# Reading a Nanobody Interface, One Mutation at a Time

The surface that this binder covers is a compact, largely acidic patch. It is formed by a stretch of helix and the loop that follows it, with a second loop contributing at the edge. Aspartate and glutamate side chains dominate, but an alanine, a tyrosine and a histidine offer places for less polar contacts. The target is an autophagy-related protein from the tick Amblyomma, part of the machinery by which cells enclose and recycle their own contents.

Target sequence: MSTAEARSFKEQRSLASRKEEVTSIRRRFPSKVPVIVERYAKEKNLPLLDKTKFLVPQELTMSQFVSIVRNRLQISACQSFYLLVDNRSMANLSKTLSDVYAECHDEDGFLYITYASQEMFGV

Starting nanobody sequence: QVQLVESGGGLVQAEGSLRLSCLVSGDIFSTASLGWYRQAPGKQREFVARILSDGLTYYADSVRGRFTISKDNSKKTLYLQMGSLQPEDTAVYYCRLKSDGRYWGQGTQVTVSS

Residues are numbered sequentially along each chain. Every structure and outcome described here is a computed prediction; none has been tested in the laboratory.

On the target, the helical part of the patch includes Asp99, Tyr101, Ala102, Glu103 and Cys104, and the loop after it carries His105, Asp106 and Glu107. Asp86 lies in the other loop. In the starting model, the binder's framework residues Tyr37 and Phe47 rest against Glu103, and Phe47 also meets Ala102. From CDR2, Arg50 hydrogen-bonds to the target's backbone at Ala102, Glu103 and His105, Leu52 covers Glu107, and Tyr58 lies against His105. From CDR3, Lys98 and Arg102 both form salt bridges with Asp86. This design is the first template, and each round below mutates the template of the moment.

## 1. Ser53 to Asn

Ser53 sits in CDR2 of the binder and is mutated to Asn. Predicted affinity falls, so the template is unchanged. In the template, Ser53 only grazes the target's Glu107. With Asn53 the model gives no dependable placement of the binder, so no new contacts can be read. Asn is polar, as Ser is, but bulkier, and that extra size may not suit this spot.

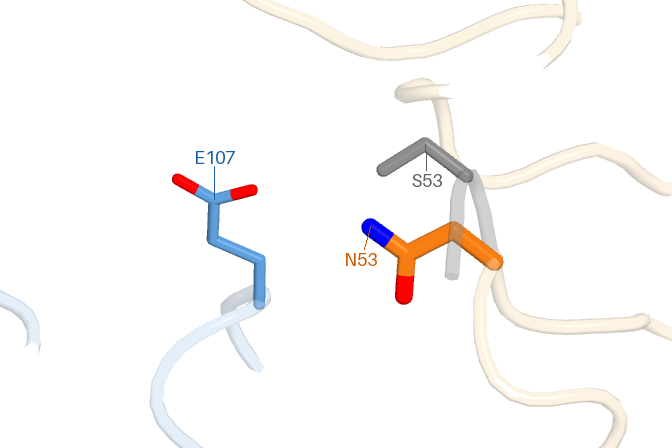
Ser53 to Asn beside the target's Glu107, with the old side chain in gray, the new one in orange and target residues in blue. Throughout, dashed lines are the polar contacts of just the one model drawn; the text goes by what most predictions agree on, which may be fewer bonds.

## 2. Tyr58 to Gln

Tyr58, also in CDR2, becomes Gln. The predicted affinity falls steeply, and the template stays as it is. Tyr58 lies against the target's His105, whereas the Gln58 variant has no reliable modelled pose. The likely loss is the aromatic ring: Gln is polar and flexible, and offers no flat face to the histidine.

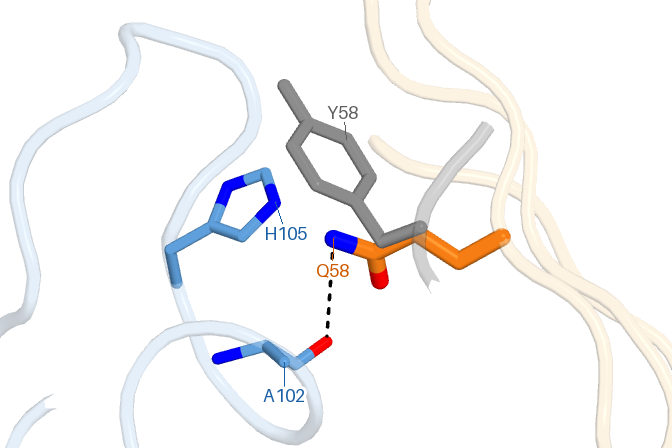
Tyr58 to Gln, shown with the target's Ala102 and His105.

## 3. Ser53 to Thr

Position 53 is mutated again, this time from Ser to Thr. Here predicted affinity rises, and the Thr53 design becomes the template. The slight touch of Ser53 on the target's Glu107 is replaced by a hydrogen bond and closer packing against the same residue. Thr keeps the hydroxyl of Ser and adds a methyl group, which probably fills the space better. Asn, tried earlier, has no hydroxyl.

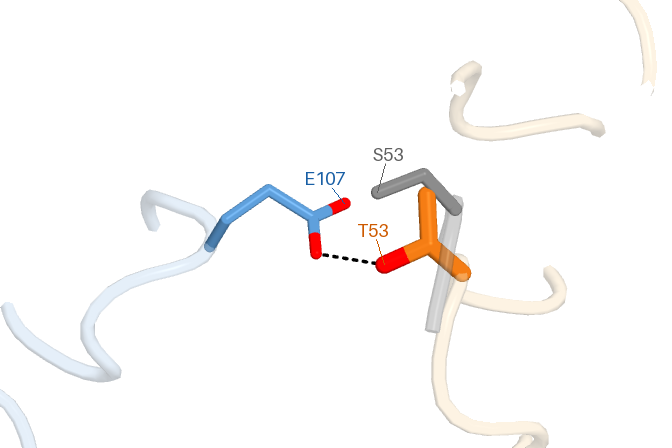
Ser53 to Thr, shown with the target's Glu107.

## 4. Leu52 to Ile

Next to position 53 in CDR2, Leu52 is exchanged for Ile. The result is a fall in predicted affinity, and the template is kept. Leu52 lies snugly against the target's Glu107, while Ile52 makes only marginal contact with Glu107 and His105. The two side chains are equally greasy and equal in size, so the difference probably lies in shape, since Ile branches closer to the backbone.

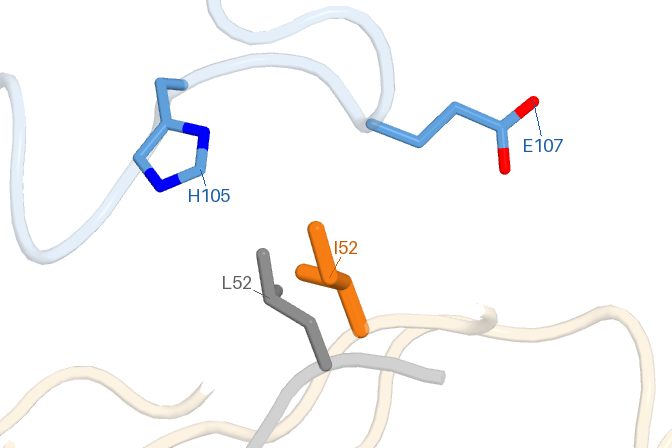
Leu52 to Ile, shown with the target's His105 and Glu107.

## 5. Tyr58 to Trp

Position 58 returns, with Tyr mutated to Trp. Predicted affinity rises, and Trp58 enters the template. In the current template, Tyr58 covers the target's Ala102 and His105. Trp58 keeps both and extends to Arg26 and Tyr101, while the binder's Leu52 gains contact with His105. A larger aromatic surface plausibly accounts for the wider coverage, which also fits the poor result with the non-aromatic Gln.

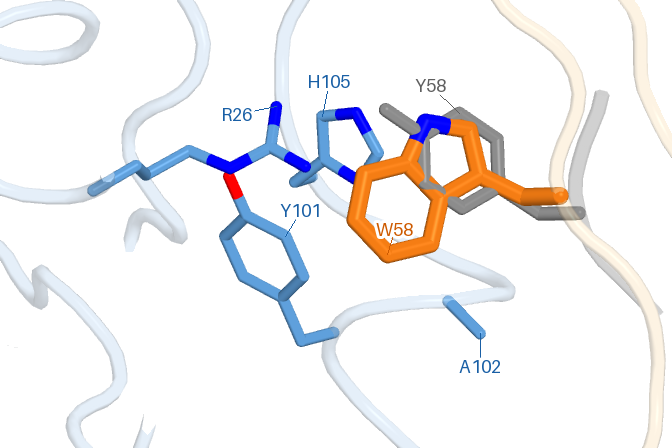
Tyr58 to Trp, shown with the target's Arg26, Tyr101, Ala102 and His105.

## 6. Ile28 to Thr, Ala32 to Ser, Tyr59 to Phe and Arg102 to His

Four mutations arrive together: Ile28 to Thr and Ala32 to Ser in CDR1, Tyr59 to Phe in CDR2, and Arg102 to His in CDR3. The combined design has higher predicted affinity and becomes the template. Positions 28 and 32 have no steady target contact before or after, and residue 59 merely brushes Ala102 in both versions. The visible change is at 102, where Arg forms a salt bridge with the target's Asp86 but also sits near Arg88, a like charge. His102 only skims these two residues. Elsewhere, Leu52 loses its contact with His105, and Trp58 its contact with Arg26. Relief from the repulsion at Arg88 may help, but the four mutations are never separated, so none can be given the credit.

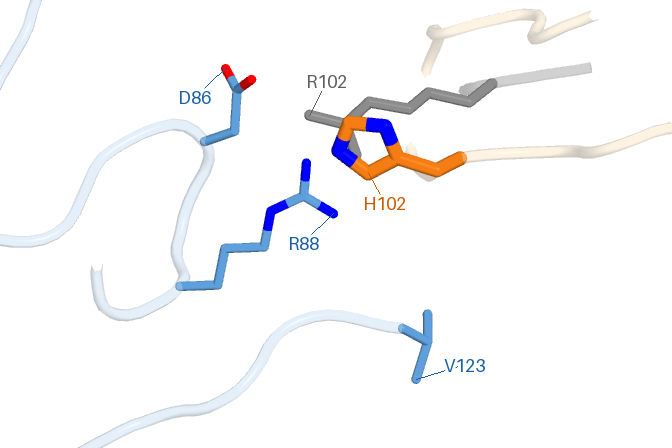
Arg102 to His, one of the four mutations, shown with the target's Asp86, Arg88 and Val123.

## 7. Asp100 to Asn

Asp100, in CDR3, is changed to Asn, which removes a negative charge. Predicted affinity stays about level, and the template does not change. Neither Asp100 nor Asn100 has a steady contact with the target. With nothing nearby to attract or repel, the charge probably matters little here.

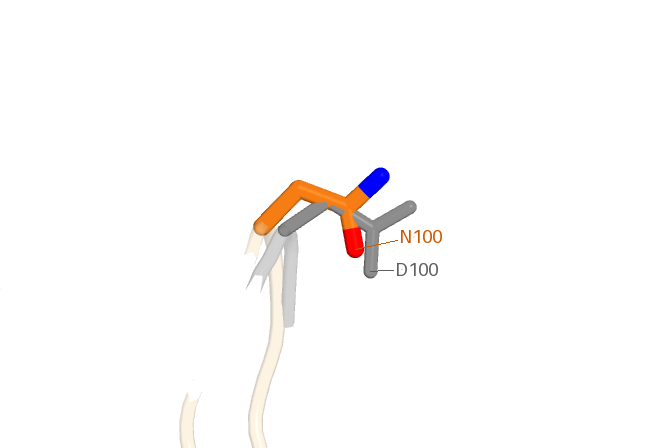
Asp100 to Asn in CDR3, with no target residue close enough to be drawn.

## 8. Leu56 to Ser

In CDR2, Leu56 is mutated to Ser. Predicted affinity rises, and the Ser56 design is the new template. The contacts do not explain why, because neither side chain has a steady contact with the target. Ser is smaller and more polar than Leu, which may suit a position away from the interface, but the model does not show how this would help.

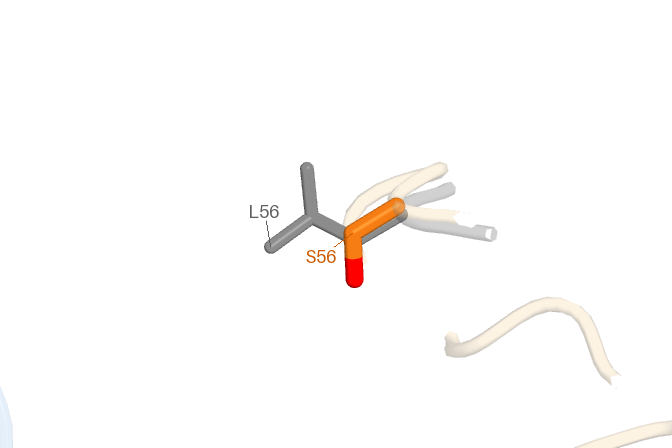
Leu56 to Ser in CDR2, with no target residue close enough to be drawn.

## 9. Arg50 to Lys, Leu52 to Ile, Asp54 to Asn and Lys98 to Leu

This round combines three CDR2 mutations, Arg50 to Lys, Leu52 to Ile and Asp54 to Asn, with Lys98 to Leu in CDR3. Together they bring a large drop in predicted affinity, and the template stands. In it, Arg50 hydrogen-bonds to the target's backbone at Ala102, Glu103 and His105 and to the side chain of His105, Leu52 covers Glu107, and Lys98 forms a salt bridge with Asp86. Asp54 lies near Glu107, a like charge. The variant has no trustworthy pose, so its contacts are unknown. Losing the positive charge at 98 is a plausible contributor, and Leu52 to Ile was unfavorable alone in an earlier template, but the shares cannot be divided.

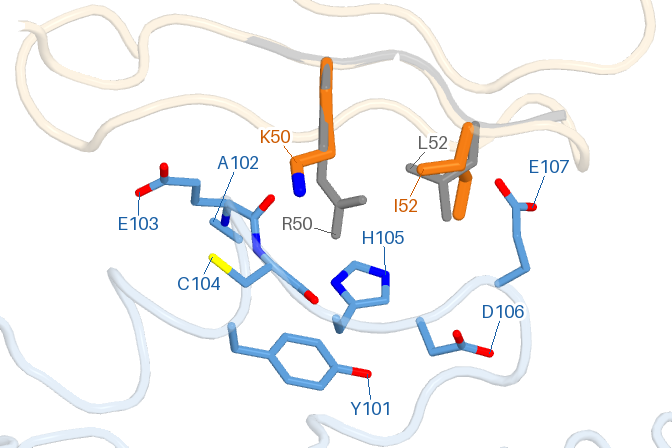
Arg50 to Lys and Leu52 to Ile, laid onto the earlier design's pose, with the target's Tyr101, Ala102, Glu103, Cys104, His105, Asp106 and Glu107.

## 10. Lys98 to Arg

Lys98 alone is now mutated to Arg. There is no real change in predicted affinity, and the template keeps its Lys. Both side chains form a salt bridge with the target's Asp86, so a positive charge of either kind seems to serve. In the variant, the binder's Arg96 also comes close to the target's Arg88, a like-charge pairing that may offset any gain.

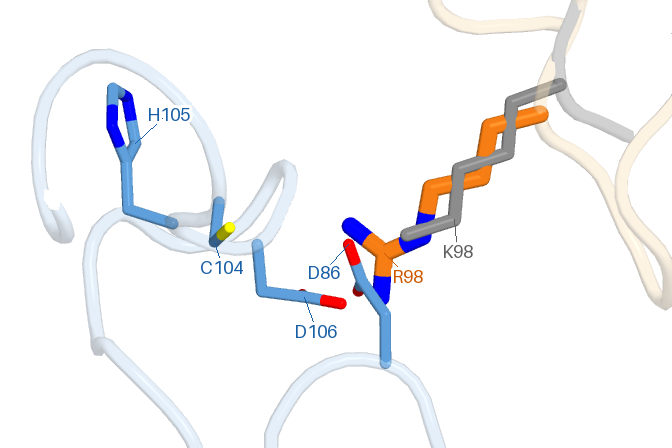
Lys98 to Arg, shown with the target's Asp86, Cys104, His105 and Asp106.

## 11. Arg50 to Gln

Arg50, at the center of the CDR2 contacts, is replaced by Gln. Predicted affinity falls sharply, leaving the template in place. Arg50 holds the target's backbone at three residues, bonds to His105 and lies against Glu103 and Cys104. No dependable pose emerges with Gln50. Gln can still hydrogen-bond, but it is shorter and uncharged, which probably suits this acidic surface less well.

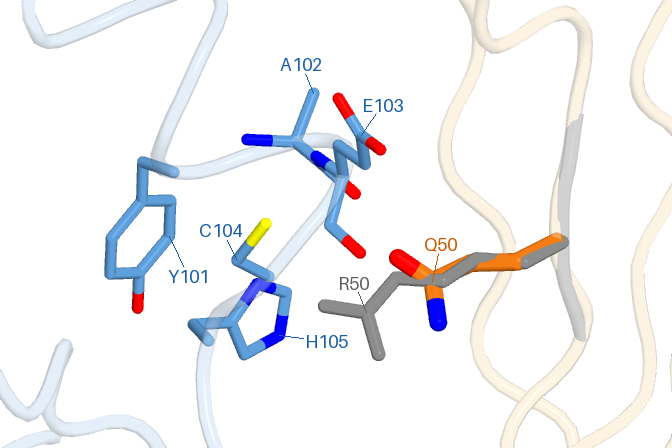
Arg50 to Gln, laid onto the earlier design's pose, with the target's Tyr101, Ala102, Glu103, Cys104 and His105.

## 12. Trp58 to His

Trp58 is mutated to His, a smaller aromatic residue. Predicted affinity drops a long way, and the template remains. Trp58 covers the target's Tyr101, Ala102 and His105. His58 stays against His105 and gains a hydrogen bond to it, but loses the other two, while Lys98 packs more closely against Asp86. The new bond apparently does not repay the lost aromatic surface.

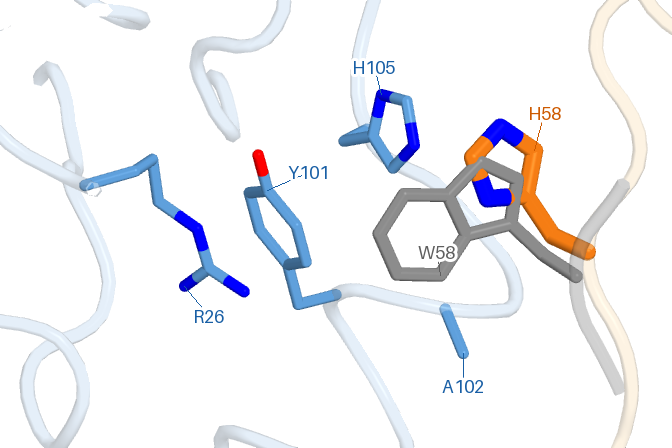
Trp58 to His, shown with the target's Arg26, Tyr101, Ala102 and His105.

## 13. Ser33 to Arg

Ser33, in CDR1, becomes Arg. This lowers predicted affinity, so the template is retained. Ser33 makes only slight contact with the target's Glu107, and Arg33 lies firmly against it. A positive charge beside a glutamate looks attractive, yet in this model Lys98 loses its salt bridge with Asp86. That loss may outweigh the local gain.

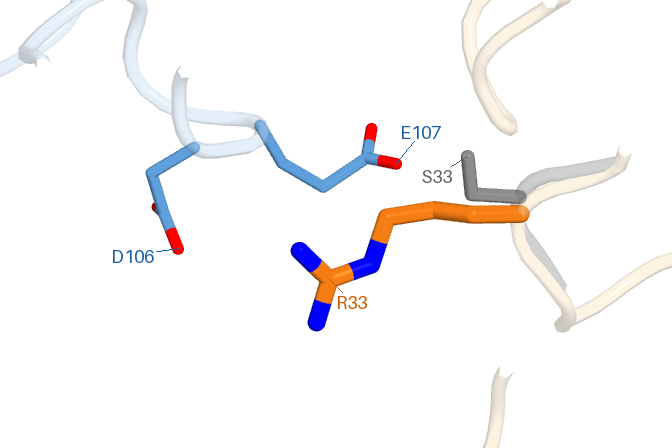
Ser33 to Arg, shown with the target's Asp106 and Glu107.

## 14. Arg50 to Phe

Position 50 is tested once more, with Arg mutated to Phe. The consequence is a severe fall in predicted affinity, and Arg50 stays in the template. The network of hydrogen bonds to the target's backbone and His105 has no counterpart in the variant, which lacks a reliable pose. Phe is bulky but can neither carry charge nor hydrogen-bond through its side chain, so size alone seems a poor substitute.

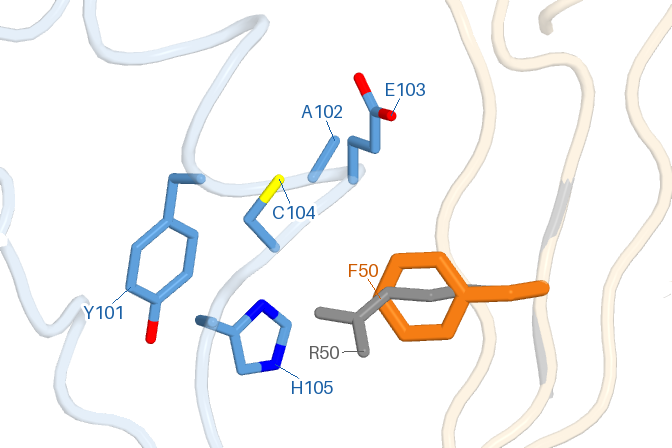
Arg50 to Phe, laid onto the earlier design's pose, with the target's Tyr101, Ala102, Glu103, Cys104 and His105.

## 15. Trp58 to Phe

Trp58 is exchanged for Phe. Predicted affinity falls, though less severely than with His, and the template holds. Phe58 still covers the target's Ala102 and His105 but no longer reaches Tyr101. The smaller ring probably keeps part of the aromatic contact and gives up the rest.

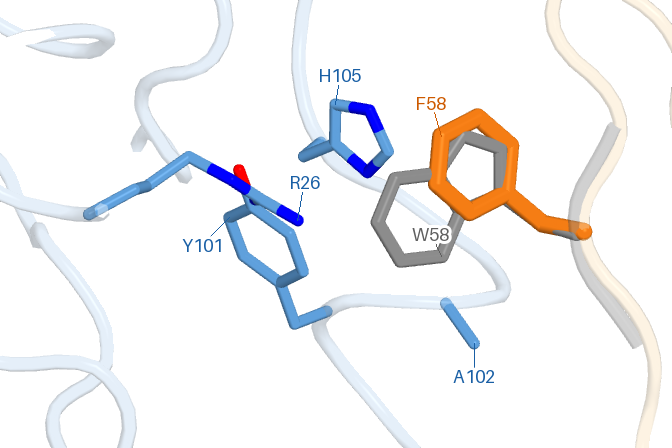
Trp58 to Phe, shown with the target's Arg26, Tyr101, Ala102 and His105.

## 16. Trp58 to Leu

Finally, Trp58 is mutated to Leu. Predicted affinity falls heavily, and the template is again unchanged. The contacts of Trp58 with Tyr101, Ala102 and His105 cannot be traced in the variant, whose pose is unreliable. Leu is hydrophobic but not aromatic, so greasiness alone does not appear to be enough here.

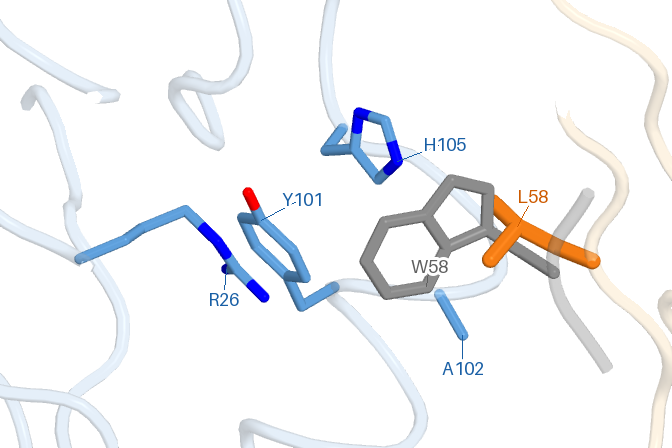
Trp58 to Leu, shown with the target's Arg26, Tyr101, Ala102 and His105.

## The best design and what this target wants

The best design is the template set in round 8. It carries Thr28, Ser32, Thr53, Ser56, Trp58, Phe59 and His102, and its predicted affinity is far higher than that of the starting nanobody.

Final nanobody sequence: QVQLVESGGGLVQAEGSLRLSCLVSGDTFSTSSLGWYRQAPGKQREFVARILTDGSTWFADSVRGRFTISKDNSKKTLYLQMGSLQPEDTAVYYCRLKSDGHYWGQGTQVTVSS

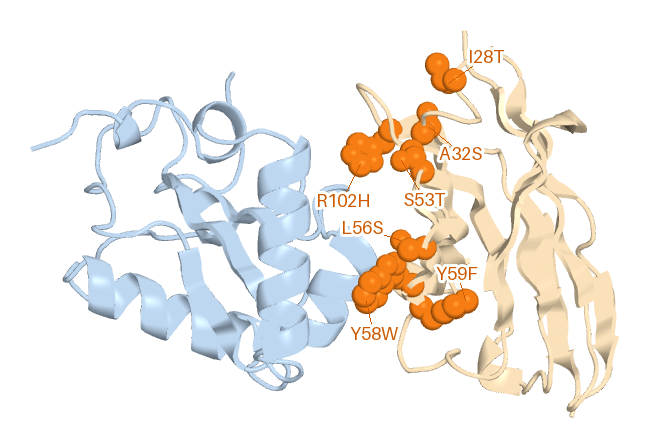
The whole final complex, with the target in pale blue, the binder in pale orange and the side chains that differ from the start as orange spheres.

The predictions favor a binder that answers an acidic patch with well-placed positive charge and a broad aromatic contact. Position 50 calls for Arg, which hydrogen-bonds to the target's backbone and His105; Gln and Phe both fare far worse, and Lys is tried only in company. Position 58 wants a large aromatic side chain. Trp is favored over Tyr and Phe, while His, Leu and Gln do badly.

Smaller adjustments matter beside them. At 53, Thr is preferred to Ser and Asn for its contact with Glu107. At 52, Leu is preferred to Ile. At 98, Lys and Arg serve equally well opposite Asp86, and the one uncharged replacement, Leu, appears only within a failing group. Tyr37 and Phe47 contact the target throughout but are never varied, so their importance is presumed.

The predictions advise against trading Arg50 for an uncharged residue, shrinking the aromatic group at 58, or adding a charge at 33 that may disturb the Lys98 salt bridge. Some questions stay open. The benefit of Ser56 has no visible cause, the gain from the four mutations of round 6 cannot be divided, and the binder's Asp54 and Asp61 still sit near the acidic Glu107 and Asp99, where no mutation on its own has been tried.